Q: The target is the UPF0102 protein HY375_02725 from a Berkelbacteria bacterium, possibly just one domain of it: MARHLDLGRSGEDRAAKYLQSIGYRIIERNKRYPLGEIDIVAKDGSSLVLVEVKAGRTGKYGYAFERVGTQKKQKLRNLARRFSQEHPKAVHRIDLINVDSATDEVLHIPNAVQSF

The starting design is a 91-residue minibinder: QISRFKKPLKATLKEAKEALKKGQKPAEKLVKAIEKVLKSKDLKKSARDFLKTLMKNGFFNPADTYKSEKERNKILRLMSDFILSLLRIVQ

Predicted starting complex, target first:
């Protein structure tokens, strides 16, 4: 197993399992567009949710979602809009999930990127 | 200095209390969590402890009921505001 390459995908698998455990339904994963990739698309009741997954250390110095810059947030907004063009309902929310690479613990920040 | 870190928490607390007053029972956990952090002698430790608990156990019960999807999404936004405030405190 290529451990180095599996950290991102292992994190996405853990995030998907977490979302399912709290009642979300996974619609699609790894949807690619020229402008970027959507990690997970899920439904939370009637709300269509774009989920960005970060794998990394989540200790006092490693919370990656606090470091999501303006360009990355805007890319996520554009991906949400692009996905909405192909589906009957528009994306309602953008969530962030951090998966700790050492402990596999999940930090879910719902509605973390707004204004799209 | 106190207002820098506590002001966003107090704002979120006010909104969470308003949701609870309007019958959104899941907001009760959020109110209690924010109050616990605000009353702490060690703001960084309290924020860190809550984040650890959240990562181990989650915060909201999937079986919680809400008046509407709109109200649920409002509570989720308040939760996000709280978590982001805690992350600023611990960094």
């Amino acid at each position: 197993m290529a451990r180095h390459l599996d950290l991102g995908r292992s994190g996405e698998d853990r995030a998907a399992k977490y979302l399912q455990s709290i009642g979300y339904r996974i619609i699609e994963r790894n949807k690619r567009y020229p402008l970027g990739e959507i990690d997970i698309v899920a439904k939370d009741g009637s709300s269509l949710v774009l989920v960005e997954v970060k794998a990394g250390r989540t200790g006092k110095y490693g919370y990656a979602f606090e470091r999501v810059g303006t360009q990355k947030k805007q890319k996520l907004r554009n991906l949400a809009r692009r996905f909405s063009q192909e589906h009957p309902k528009a994306v309602h929310r953008i969530d962030l999930i951090n998966v700790d690479s050492a402990t596999d613990e999940v930090l879910h920040i719902p509605n973390a990127v707004q204004s799209f | 200095q106190i207002s820098r870190f506590k002001k966003p928490l107090k704002a979120t607390l006010k909104e969470a209390k308003e949701a609870l007053k309007k019958g959104q029972k899941p907001a009760e956990k959020l109110v209690k969590a924010i109050e616990k952090v605000l009353k702490s002698k060690d703001l960084k430790k309290s924020a860190r402890d809550f984040l650890k608990t959240l990562m181990k156990n989650g915060f909201f019960n999937p079986a919680d009921t809400y008046k509407s999807e709109k109200e649920r999404n409002k509570i989720l936004r308040l939760m996000s505001d709280f978590i982001l405030s805690l992350l600023r405190i611990v960094q």

Where do they meet?

A: Mainly along the binder's third and fourth helices. Binder L54 and M55 rest on the target strand around L107, while L76, I83, L84 and L87 cover target P110, I109 and F65. At the polar edge, binder R72 forms a salt bridge with target D44, and E69 and N73 hydrogen-bond to target S47. All structures and outcomes here are model predictions, untested by experiment. Each step swaps binder residues in the parent sequence, the best design so far.

Q: The first step is E28K+M79Q+L84Q. E28 has no steady contact, M79 grazes target P110, and L84 lies against target F65 and I109. Does the variant outperform the starting design?

A: Yes, it is predicted to, and it becomes the parent sequence. K28 and Q79 make no steady contact, and Q84 only brushes target I109 and A112. These thinner contacts don't explain the gain, and no single swap can take credit.

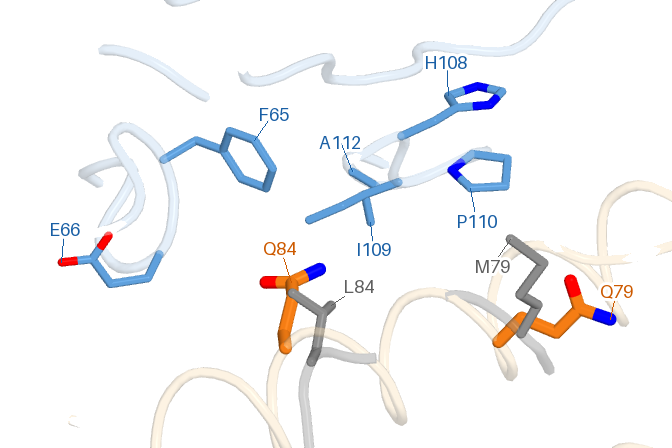
L84Q and M79Q near target F65, I109, P110 and A112, with old side chains gray, new ones orange and target residues blue. Only one of the repeated predictions is pictured each time, with dashes for its possible hydrogen bonds; the description keeps to bonds found in a majority of the models.

Q: Next is A63Q+Q84E. A63 is clear of the target, and Q84 brushes target I109 and A112. Does this weaken binding?

A: No, predicted binding looks unaffected, so the parent sequence stays. Q63 remains out of contact, while E84 forms salt bridges with target R67 and K73. The cost of pulling charged groups out of water may cancel their attraction.

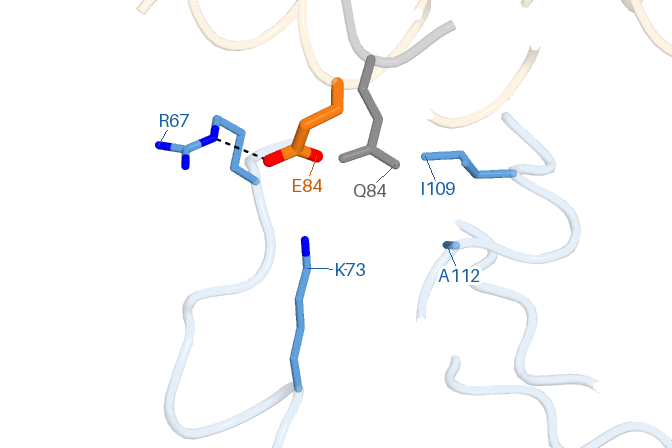
Q84E with target R67, K73, I109 and A112.

Q: L76 sits against target R93 and P110. Is binding preserved, improved or reduced following L76Q?

A: Reduced, in the prediction. Q76 keeps target P110 but loses R93. Leucine probably suits the proline ring and the arginine's hydrocarbon stem better than a polar amide does.

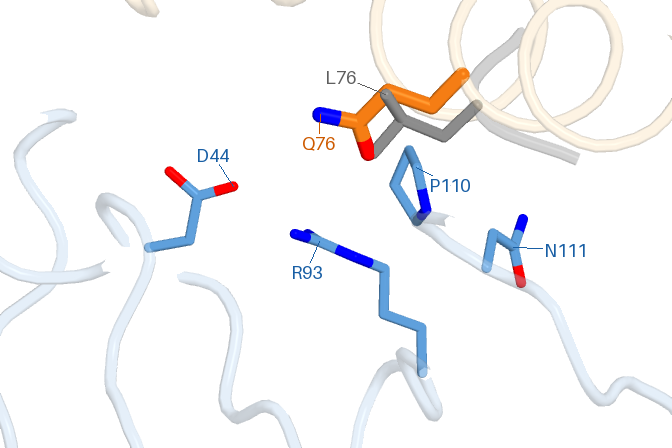
L76Q with target D44, R93, P110 and N111.

Q: Q91, the binder's last residue, lightly touches target Y61 and E66. Would Q91M lose grip on the target?

A: No, the modelled grip stays about the same, and the swap is not kept. M91 settles against target E66, apparently a fair trade for the light contacts glutamine makes in this parent sequence.

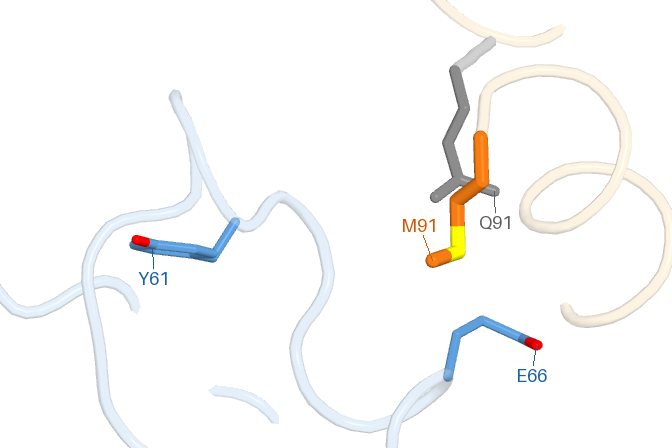
Q91M with target Y61 and E66.

Q: R48, in the third helix, has no steady target contact. How does R48F change binding?

A: It boosts predicted binding and joins the parent sequence. F48 only skims target Y63, and binder Q84 gains a hydrogen bond to target K73. An aromatic ring may suit this tyrosine-bearing loop, though so light a touch hardly explains the gain.

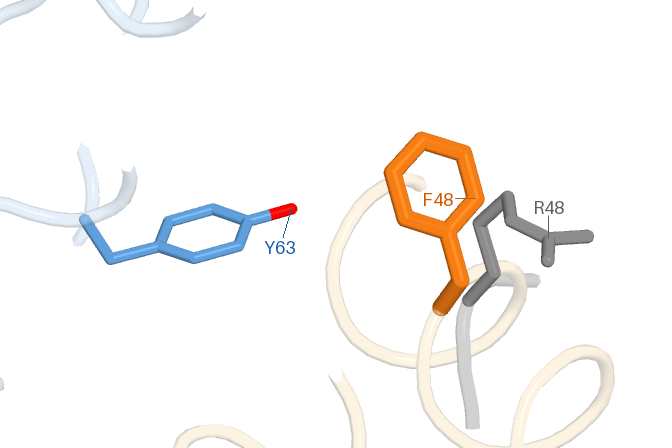
R48F beside target Y63.

Q: In L54M+I83Y+Q91K, L54 starts against target L107, I83 against L107 and I109, and Q91 just reaches target E66. Should I worry about binding?

A: Yes, it is predicted to worsen sharply. M54 keeps target L107, Y83 keeps only I109, and K91 comes near the like-charged target R67. A bulky ring in a snug spot and charge repulsion are both plausible causes, but neither is isolated.

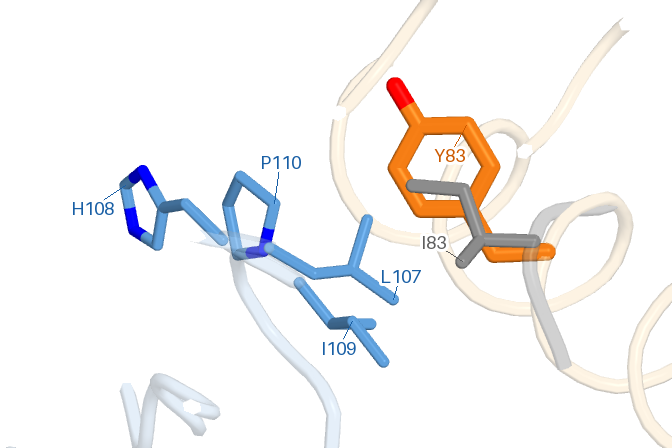
I83Y with target L107, H108, I109 and P110.

Q: L87 contacts target F65 and L107. Is it fair to say L87M outperforms the parent sequence?

A: No, predicted performance is on par, so the parent sequence stands. M87 keeps target F65 and trades L107 for R67 and I109. Either hydrophobic side chain seems to fill this space adequately.

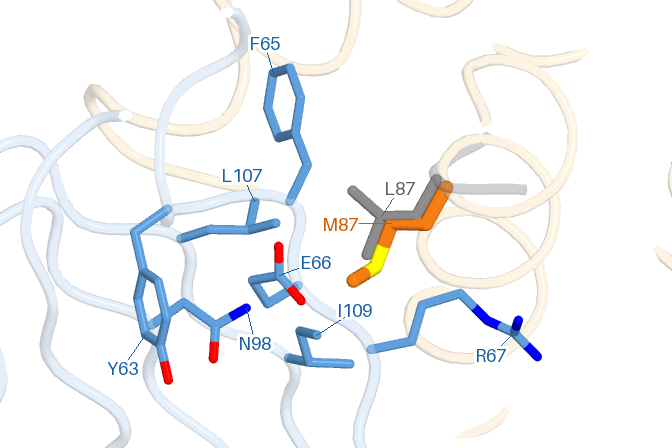
L87M with target F65, R67, L107 and I109.

Q: Now L54M+R72Y+L87M. Both leucines touch target L107, and L87 also F65. R72 pairs with target D44 but lies near the positive R93. Does this weaken binding?

A: Yes, the prediction is weaker. M54 keeps target L107, M87 spreads across more neighbours, and Y72 replaces the salt bridge to target D44 with a hydrogen bond and side-chain contact. Binder Q84 loses its bond to target K73. Since L87M alone is neutral, suspicion falls on R72Y or L54M.

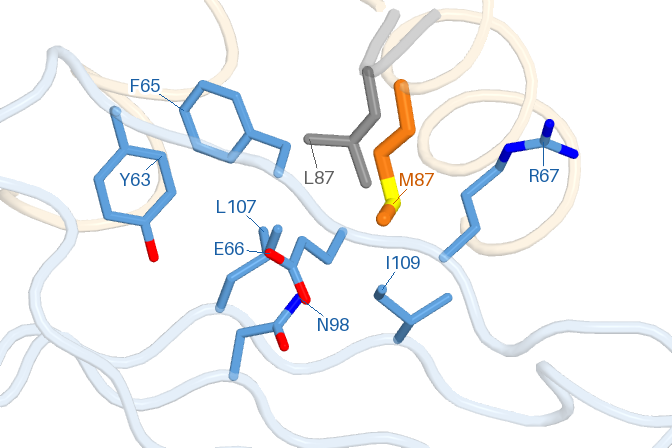
L87M among target F65, E66, R67, L107 and I109.

Q: M55 lies across target Y63, E105, V106 and L107, and E69 hydrogen-bonds to target S47 near D44. Is binding preserved, improved or reduced by M55H+E69K?

A: Greatly reduced, as modelled. H55 hydrogen-bonds to target Y63 but gives up the strand, and K69 scarcely reaches target S46 and S47. Losing methionine's broad hydrophobic coverage is a likely cause, although the lysine may contribute.

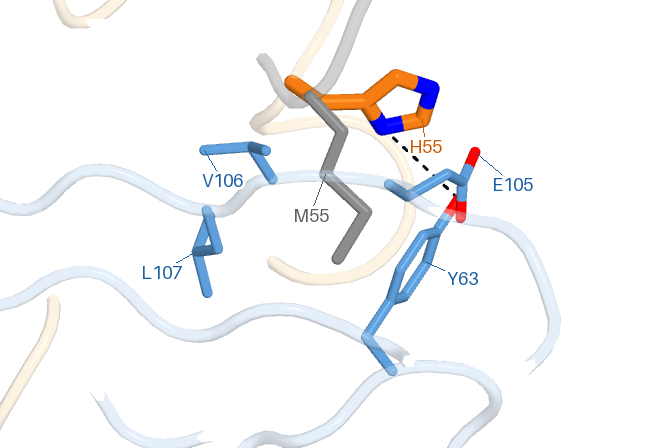
M55H with target Y63, E105, V106 and L107.

Q: Take G58N+L87M. G58, in a loop, makes no steady contact, and L87 rests on target F65 and L107. Would the grip loosen?

A: No, it is expected to tighten, and both swaps enter the parent sequence. N58 hydrogen-bonds to the backbone of target V106 and H108 and leans on H108. M87 meets target F65, E66, R67 and I109, and binder K56 gains a salt bridge with target E105. Given that L87M alone is neutral, asparagine's amide fastening onto the strand is the likelier source, though G58N is not tried alone.

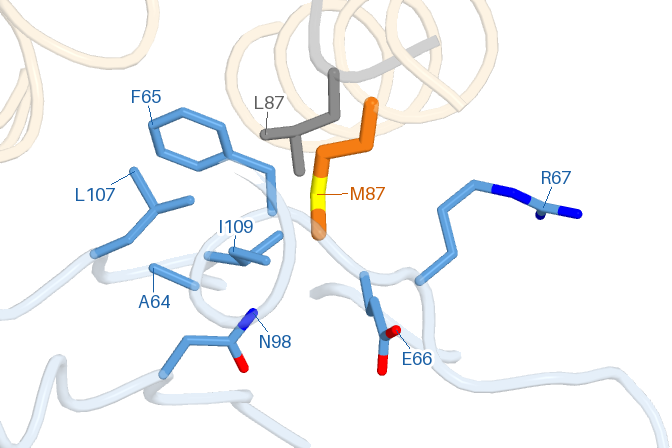
L87M with target A64, F65, E66, R67 and I109.

Q: S80 skims target I109 through A112. Q84 touches target I109 and hydrogen-bonds to K73 and the A112 backbone. What does S80D+Q84P do?

A: It severely erodes predicted binding, and the binder takes a different pose. D80 meets target K73 and forms a salt bridge with target R77, while P84 only grazes target F65 and K73. Proline cannot reproduce glutamine's hydrogen bonds and may distort the fourth helix, but the aspartate could share the blame.

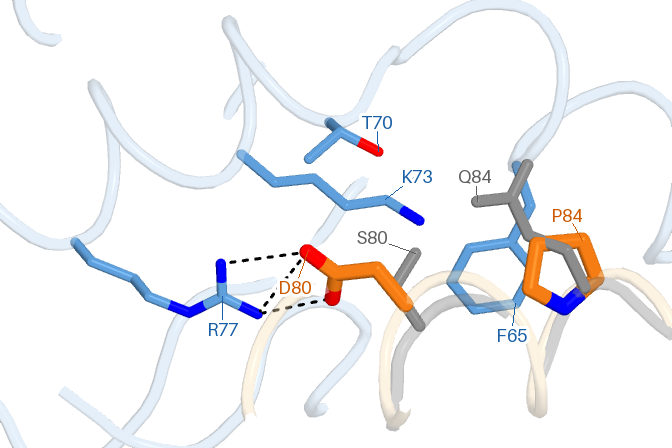
S80D and Q84P near target F65, K73 and R77, with the old binder laid onto the new pose.

Q: E69 hydrogen-bonds to target S47. Should I be concerned about E69L?

A: No, it seems to leave predicted binding alone, and the parent sequence is unchanged. L69 merely brushes target S47, which suggests that this hydrogen bond contributes little.

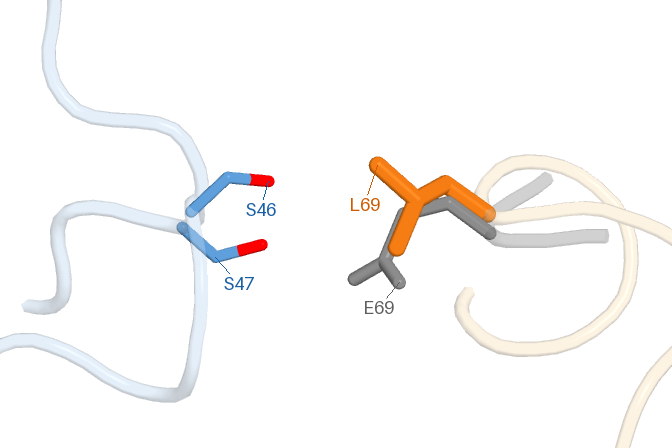
E69L beside target S46 and S47.

Q: N73 makes a backbone hydrogen bond with target N111, and M87 touches target F65, E66, R67 and I109. Does N73L+M87L beat the parent sequence?

A: No, it is predicted to underperform. L73 keeps the backbone bond and adds target R93, while L87 touches target F65, R67 and L107. Elsewhere, binder K56 loses its salt bridge and N58 its bond to target V106. A looser hold on that strand may be the cost, though which swap causes it is unclear.

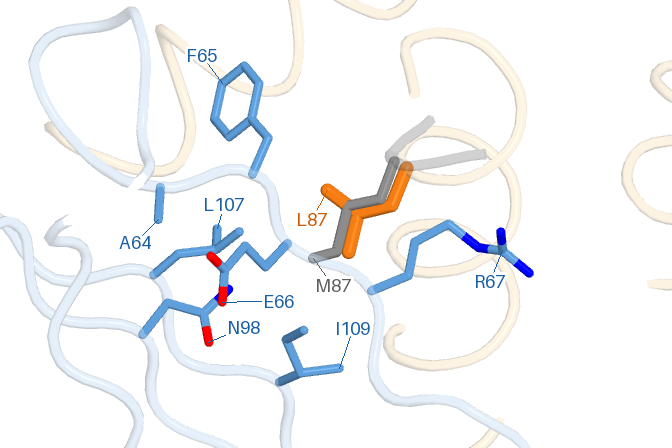
M87L with target F65, E66, R67, L107 and I109.

Q: Consider F48V+L51I+M55Y. All the old residues touch target F65; F48 also meets target Y61, and M55 meets A64 and E105 through L107. Is binding weakened?

A: Yes, by a large predicted margin, and the pose shifts. V48 keeps target Y61, I51 moves to Y63, and Y55 stays on the strand while hydrogen-bonding to the target G62 backbone. None still touches target F65, so uncovering that ring probably matters.

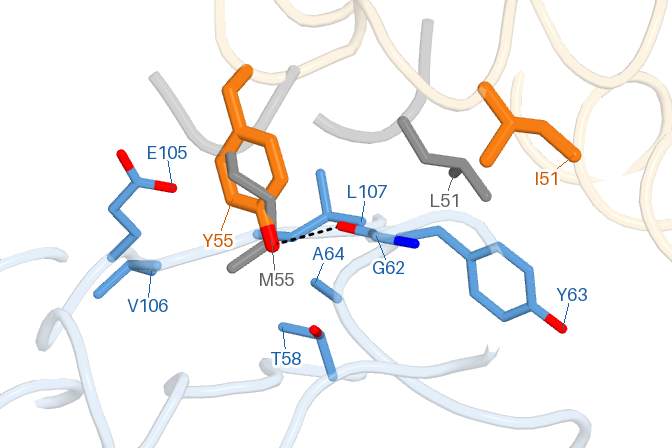
M55Y and L51I with target G62, Y63, E105, V106 and L107.

Q: Q91 now hydrogen-bonds to the target F65 backbone and rests against target R67. Does Q91L preserve, improve or reduce binding?

A: It reduces computed binding greatly. L91 touches target E66 and R67, but its side chain cannot hydrogen-bond, and binder Q84 and R88 also lose contacts. Methionine's earlier neutrality may reflect a parent sequence in which Q91 lacks that bond.

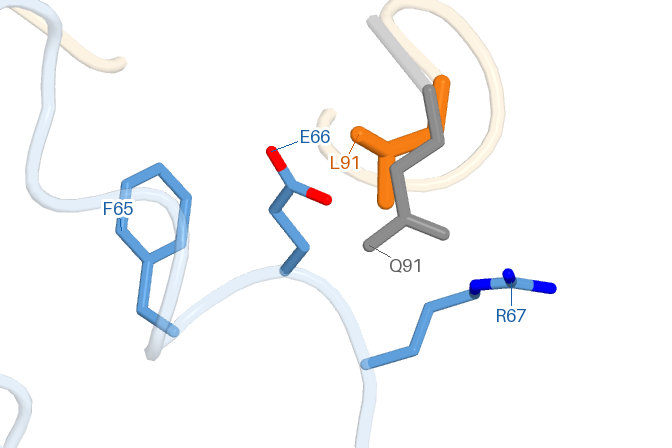
Q91L with target F65, E66 and R67.

Q: L76 still lies against target R93 and P110. Would L76Q loosen the grip of this parent sequence?

A: Yes, the predicted grip loosens dramatically. Q76 again keeps only target P110, and binder N58 loses its hold on target V106 and H108. Poorer hydrophobic packing here may unsettle the loop as well.

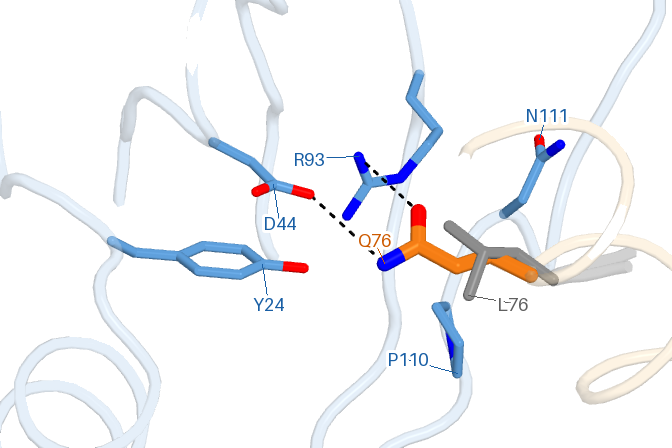
L76Q with target Y24, D44, R93 and P110.

Q: N58 bonds to the target V106 and H108 backbone, N73 to target N111, and L76 covers target R93 and P110. How does N58G+N73M+L76Q change binding?

A: It erodes modelled binding heavily. G58 makes no steady contact, M73 keeps the backbone bond and adds target V91 and R93, and Q76 touches both R93 and P110. L76Q is unfavorable by itself, and removing the asparagine's bonds plausibly hurts too.

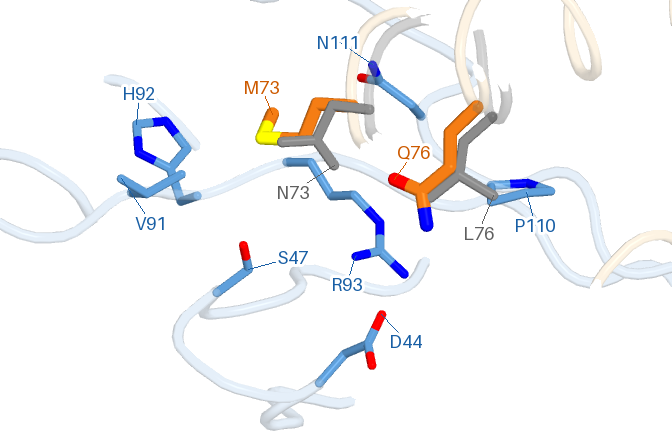
N73M and L76Q with target V91, R93, P110 and N111.

Q: K52 lies against target F65, F60 against target I22 and Y24, and S80 skims target I109 through A112. Is K52S+F60W+S80I cause for worry?

A: Yes, binding is predicted to be far worse. No reliable bound arrangement emerges, so there are no new contacts to read. The larger tryptophan or isoleucine might crowd the interface, but that is conjecture.

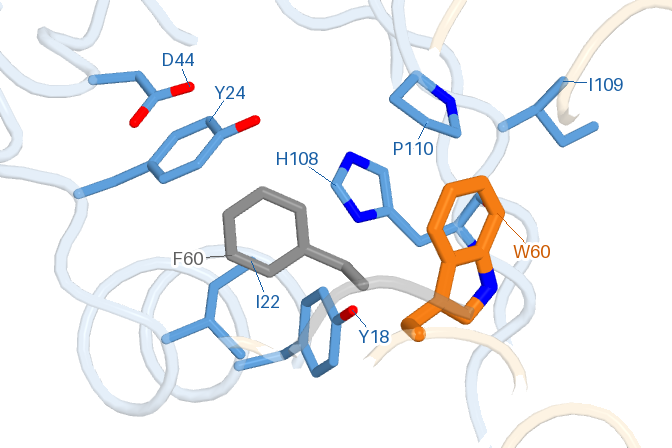
F60W near target Y18, I22 and Y24, with the variant laid onto the earlier design's pose.

Q: L51 touches target F65, and E69 hydrogen-bonds to target S47. Does L51D+E69D outperform the parent sequence?

A: No, it falls far behind in the prediction, with a shifted pose. D51 only skims target Y61, G62 and F65, while D69 bonds to target S46. Binder F48 and K52 also leave target F65. Since position 69 tolerates leucine, a charge placed against that hydrophobic ring is the stronger suspect.

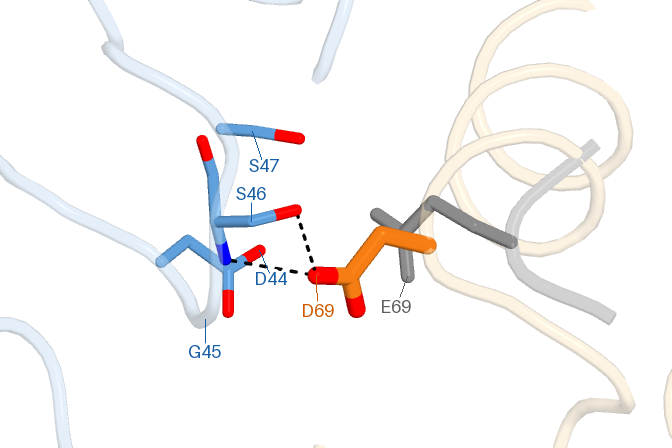
E69D with target D44, G45, S46 and S47.

Q: Which design is best overall?

A: The one from the tenth step, carrying E28K+R48F+G58N+M79Q+L84Q+L87M. It is predicted to bind far better than the start, with a confidently modelled interface: QISRFKKPLKATLKEAKEALKKGQKPAKKLVKAIEKVLKSKDLKKSAFDFLKTLMKNNFFNPADTYKSEKERNKILRLQSDFIQSLMRIVQ

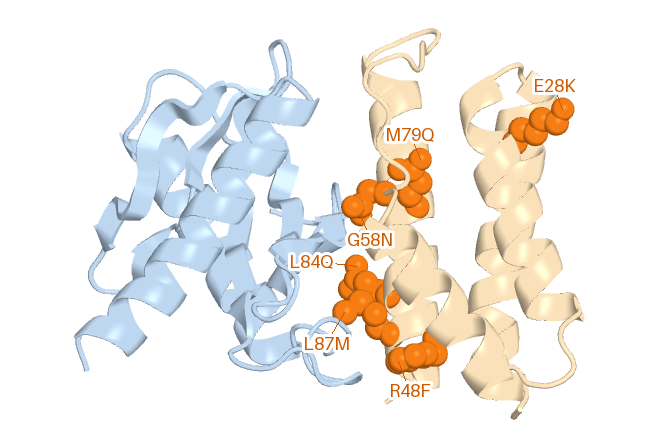
The final complex, with the target pale blue, the binder pale orange and side chains that differ from the start as orange spheres.

Q: What does this target want from a binder?

A: The predictions favor hydrophobic cover for target F65 and the strand around L107 and I109, supplied by binder F48, L51, L54, M55, I83 and methionine or leucine at 87. They also favor L76 against target R93 and P110, and the best design keeps F60 on target I22 and Y24.

Around that core, they favor amides that reach the target backbone, at binder N58, Q84 and Q91. Binder K56 and R72 pair with target E105 and D44, though their individual value is unproven, and position 69 seems less demanding.

The clearest swaps to avoid are L76Q and, once Q91 makes its backbone bond, Q91L. Combined swaps also caution against charge at 51, proline at 84, and bulkier residues at 55, 60, 80 or 83. Extra salt bridges or contacts do not by themselves assure better predicted binding.